Mutating a minibinder against tail assembly chaperone E/41/14-like protein

The target was the tail assembly chaperone E/41/14-like protein from Pseudomonadota.

Target sequence: METNMDTQNAFQHTLETPIQRGDQTISSITLRKPSVQTLRGLSLGSLVQMDVDSISKLLPRISSPTLTAGEIAALDPADLLALCAGISNFFLTRAQRESLPG

Starting binder: DEEEEEEEELLLLKILLPLQLISLYRLFAKLFRKKVREEAAAAAAAGGEEEAEEESRRKIRRFFRRGQRILSKQFSLYKSILEERERAAQ

All structures and outcomes described here were predicted by computation, and none was measured in an experiment.

1. The first candidate carried binder mutations L17M and L27F, and was a poorer predicted binder than the starting design. Position 17 kept its contact with target L92. Binder L27 had rested against target L81 and C84, and the phenylalanine also reached M50, V52 and L80. Binder S23 gained a hydrogen bond to the target's V48 backbone, but binder R62 lost its salt bridge to target E16. The larger ring may have shifted the binder.

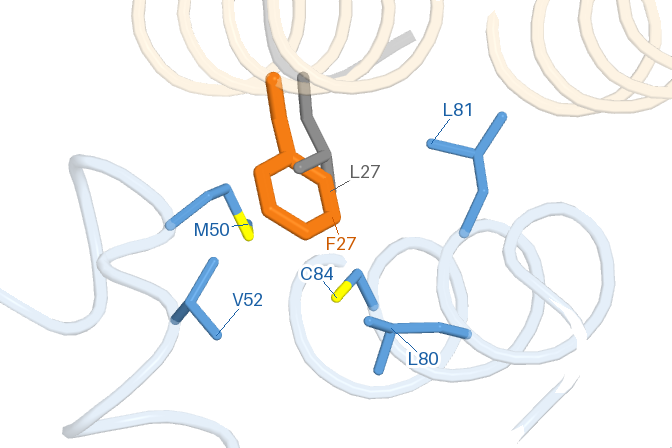
L27F beside target M50, V52, L80, L81 and C84, with the old side chain gray, the new one orange and target residues blue. In every panel, a dashed line is a polar contact in that particular model; a bond that most other predictions lack is treated as absent in the text.

2. L13H with R62Y left computed binding about level. Histidine lay against target Q96 as leucine had, and tyrosine replaced the salt bridge to target E16 with a hydrogen bond and packing. Binder R66 gained a salt bridge to target D79, and binder I81 met target L92, possibly compensating. The starting design remained the incumbent.

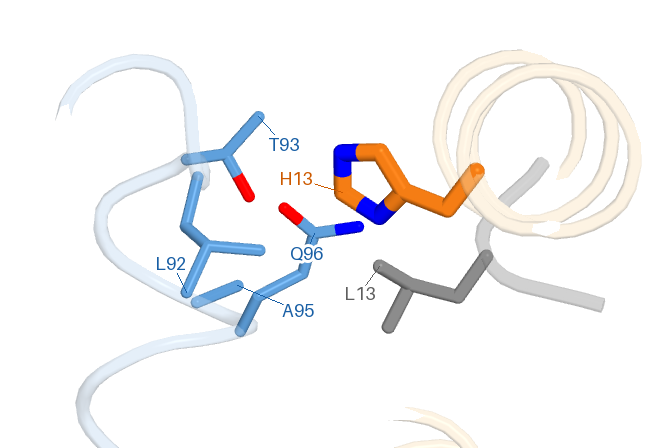
L13H near target L92, T93, A95 and Q96.

3. F28V with F63E was strongly disfavored by the calculation. Binder F28 had covered target L81, and binder F63 had covered target P77 and A78. The candidate could not be placed reliably, leaving its contacts unknown. Shrinking one ring and swapping the other for a charge probably left this nonpolar patch poorly matched.

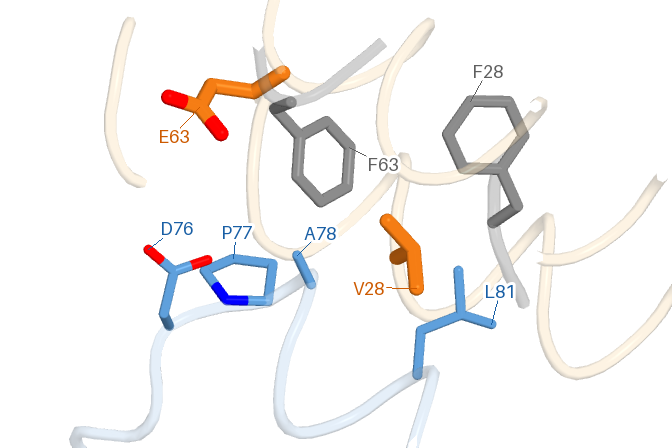
F63E and F28V with target D76, P77, A78 and L81.

4. Q74Y came out behind in the prediction. The glutamine, on the binder's second helix, had touched target A85 and hydrogen-bonded to S88 and N89. No dependable binding arrangement emerged with tyrosine, whose rigid ring presumably could not reproduce the amide's bonds.

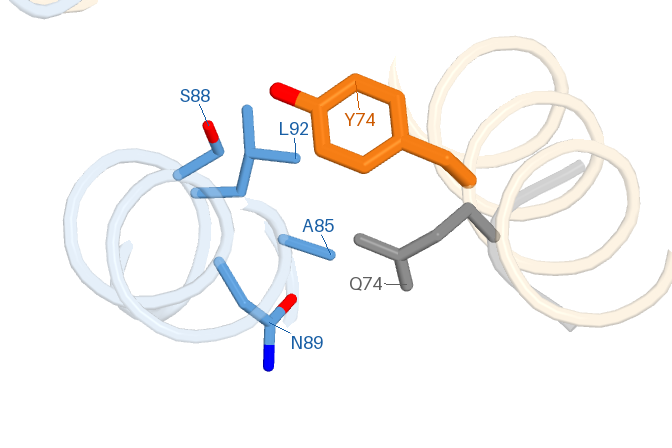
Q74Y among target A85, S88, N89 and L92.

5. E8K with L13M made little predicted difference. Binder position 8 had no lasting target contact with either charge. Position 13 gave up target Q96 and only grazed L92, while binder L27 picked up target M50. The Q96 contact therefore seemed dispensable.

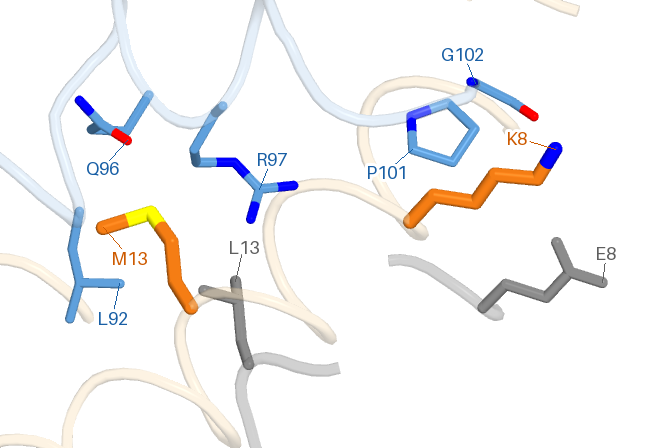
L13M and E8K near target L92, Q96, R97 and P101.

6. With L31K and Y78I, computed binding went down sharply. Binder L31 had sat against target P77 and L81, and binder Y78 against target L92. The candidate's placement was uncertain. Putting a charged lysine into a hydrophobic site was a plausible cause, though loss of the aromatic ring could also have contributed.

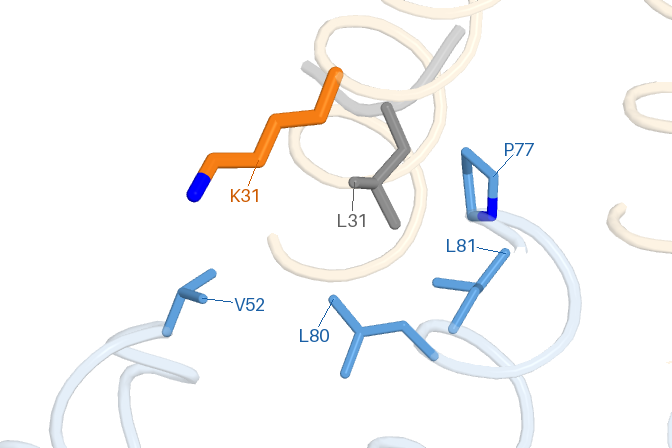
L31K, overlaid on the incumbent's pose, beside target V52, P77, L80 and L81.

7. E8D with L12K was essentially neutral in the calculation. Neither binder position engaged the target steadily before or after, which probably explained the tolerance. Binder L27 again gained target M50 without evident benefit.

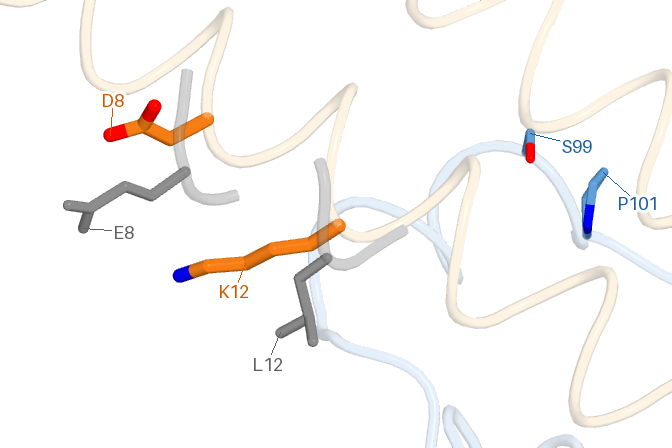
E8D and L12K with target S99 and P101.

8. L17F with F28M roughly tied the incumbent in the prediction and was not retained. Position 17 still met target L92, and position 28 still met target L81, suggesting that both accepted other sizeable hydrophobic side chains. New contacts from binder L27 to target M50 and binder K35 to target P77 brought no net advantage.

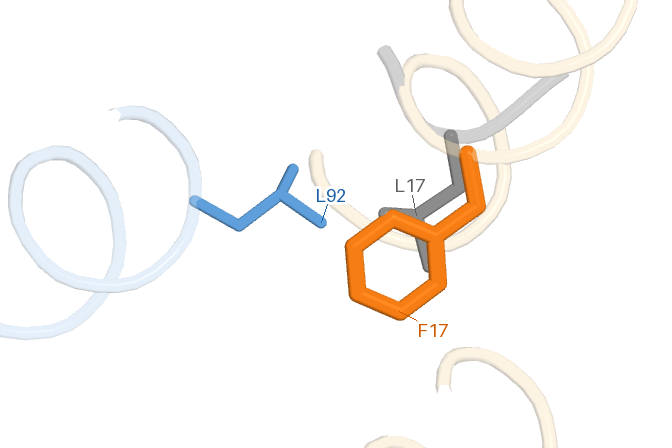
L17F next to target L92.

9. Q20M gave a far better predicted binder, which became the incumbent. The glutamine, on the binder's first helix, had contacted only target V48. Methionine kept that contact and extended to target S88, F91 and L92. Its flexible, nonpolar chain apparently filled a largely hydrophobic pocket that suited an amide poorly. As the only mutation, it accounted for the gain.

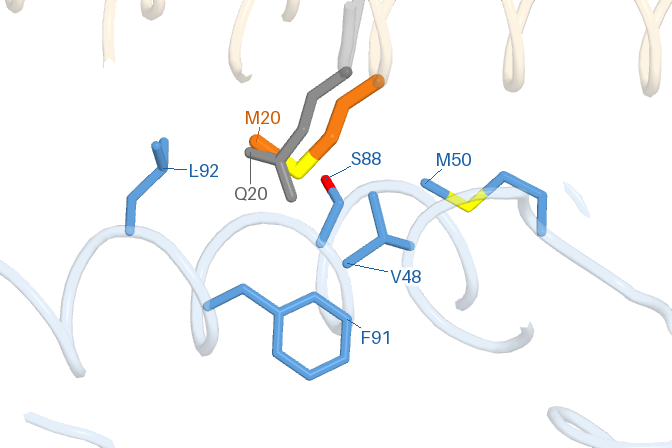
Q20M among target V48, M50, S88, F91 and L92.

10. Adding R66K and K73T left computed binding about where it was, and neither was kept. Lysine at 66 preserved arginine's packing against target E16 and A78 and its salt bridge to E16, so either positive side chain appeared adequate. Binder position 73 made no consistent contact in either form.

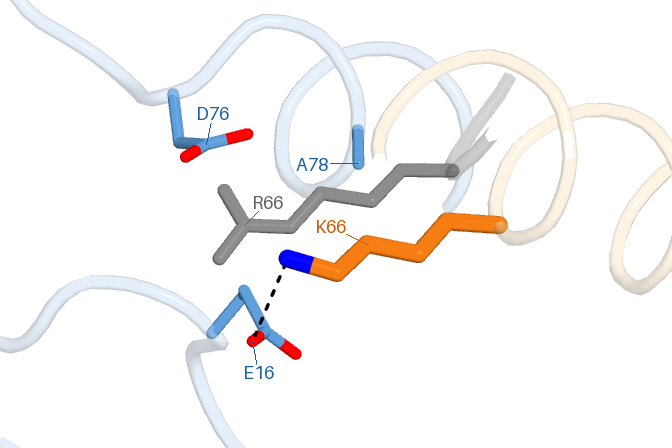
R66K with target E16, D76 and A78.

11. L16I with L31F was expected to hurt binding. Binder L16 had leaned on target V48, which isoleucine only brushed. Binder L31 had contacted target P77 and L80 in the incumbent, and phenylalanine added V52 and L81. Looser packing at 16 or crowding at 31 could have been responsible. As in candidate 1, an aromatic replacement touched more of the target without improving the design.

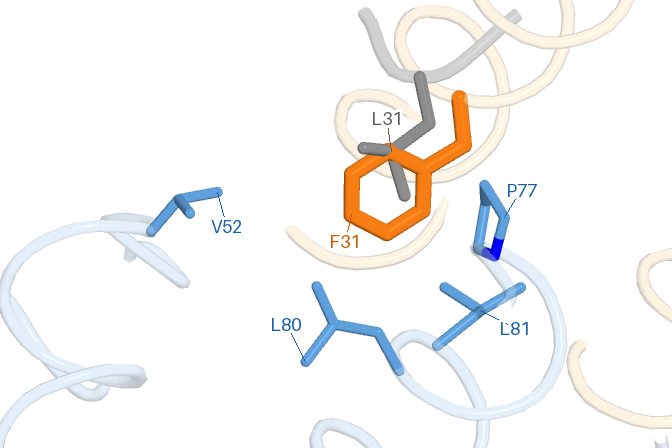
L31F beside target V52, P77, L80 and L81.

12. S23G, R69E and Y78F together came out ahead in the prediction and were carried forward. Glycine largely withdrew from target Q49 and M50, against which serine had packed. Binder position 69 stayed out of steady contact. Phenylalanine kept tyrosine's contact with target L92 but lost the hydrogen bond to target S88, and binder R66 lost its packing on target E16. These losses did not explain the gain, and no single mutation could be credited.

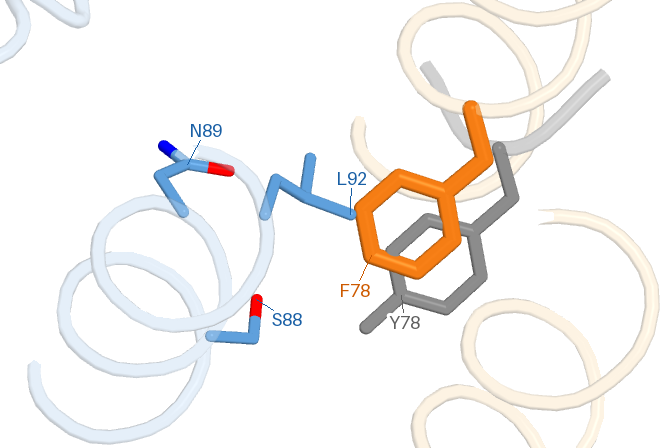
Y78F near target S88, N89 and L92.

13. I70W with L77F produced a much poorer predicted binder. Binder I70 had fitted against target L81 and A82, while binder L77 had skimmed target N89. No trustworthy complex was obtained. Tryptophan was probably too bulky so close to the target helix, although its effect was not separated from that of L77F.

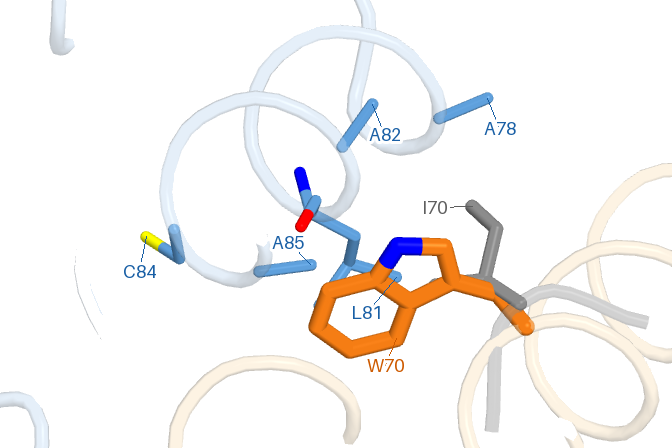
I70W with target A78, L81, A82, C84 and A85.

14. E8R with I81V was favored by the calculation, and this candidate became the incumbent. Binder position 8 still lacked a stable target contact, and valine at binder position 81 touched target L92 as lightly as isoleucine had. The contacts offered no explanation. A simple charge argument was also doubtful, since lysine and aspartate at 8 had both appeared in neutral candidates.

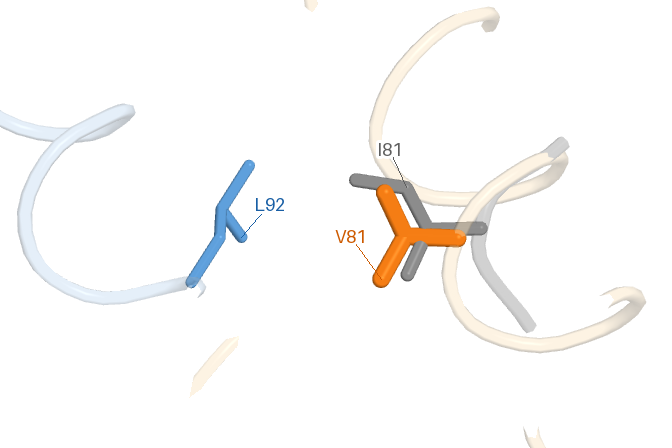
I81V near target L92.

15. E49S had no appreciable effect on computed binding and was dropped. The position lay in a binder loop, where neither glutamate nor serine engaged the target. Binder F78 gained a contact with target S88, to no apparent advantage.

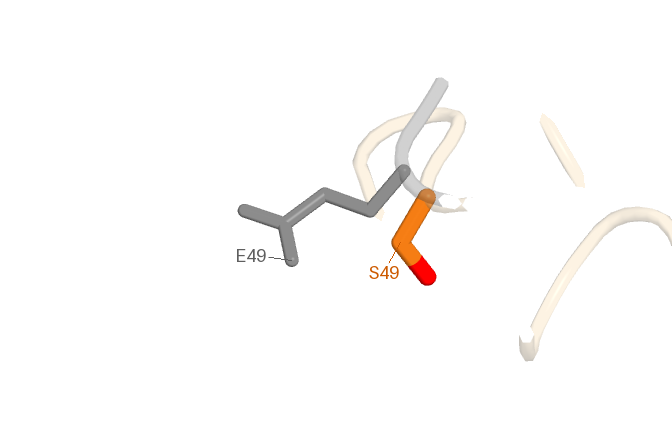
E49S, with no target residue close enough to draw.

16. K35H came out about even in the prediction, so the incumbent stood. The lysine, on the binder's first helix, had made no persistent contact, and histidine only just reached target P77, probably too marginally to matter.

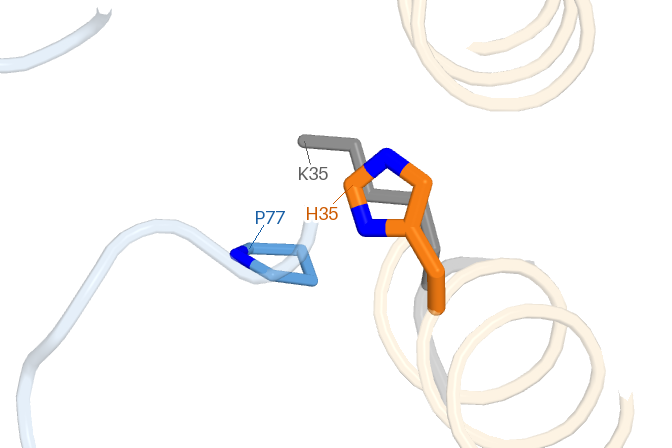
K35H near target P77.

The best design overall was candidate 14, carrying E8R, Q20M, S23G, R69E, Y78F and I81V. It was a far better predicted binder than the starting design, and its interface was modelled with confidence.

Final binder: DEEEEEERELLLLKILLPLMLIGLYRLFAKLFRKKVREEAAAAAAAGGEEEAEEESRRKIRRFFRRGQEILSKQFSLFKSVLEERERAAQ

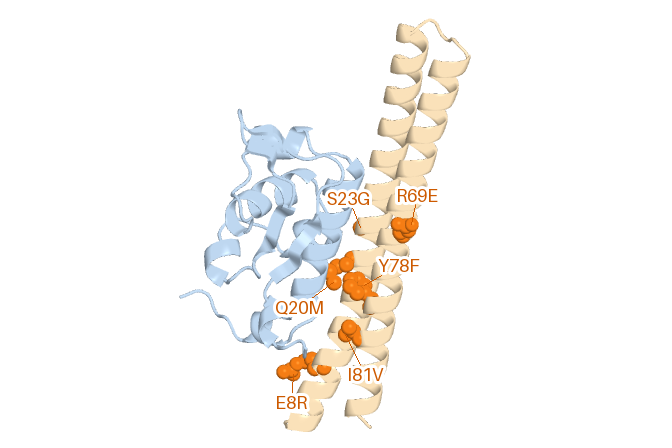
The whole final complex, with the target pale blue, the binder pale orange and side chains that differ from the start as orange spheres.

The predictions favored a mostly hydrophobic face spread over two binder helices. The clearest preference was for methionine over glutamine at binder position 20, which in the final complex contacted target V48, M50, S88 and F91. Along the same helix, leucines 16 and 17 met target V48 and L92, respectively, while leucines 24, 27 and 31 and F28 together covered target M50, P77, L80, L81, C84 and A85. Binder positions 17 and 28 tolerated phenylalanine and methionine, respectively.

On the second helix, the favored design kept nonpolar side chains at 63 against target P77 and A78, at 70 against target L81 and A82, and at 77 and 78 against target L92. Binder Q74 supplied hydrogen bonds to target S88, N89 and the A85 backbone. Binder R62 and R66 paired with target E16, though tyrosine at 62 or lysine at 66 was tolerated.

The calculation disfavored tyrosine at binder position 74. It also disfavored candidates with a charge at 31 or 63, or a larger aromatic ring at 27, 31 or 70, although each of those mutations was tested alongside another. Overall, the predictions favored well-fitted nonpolar side chains around a preserved glutamine at 74, without extra charge or aromatic bulk against the target's P77 to C84 patch.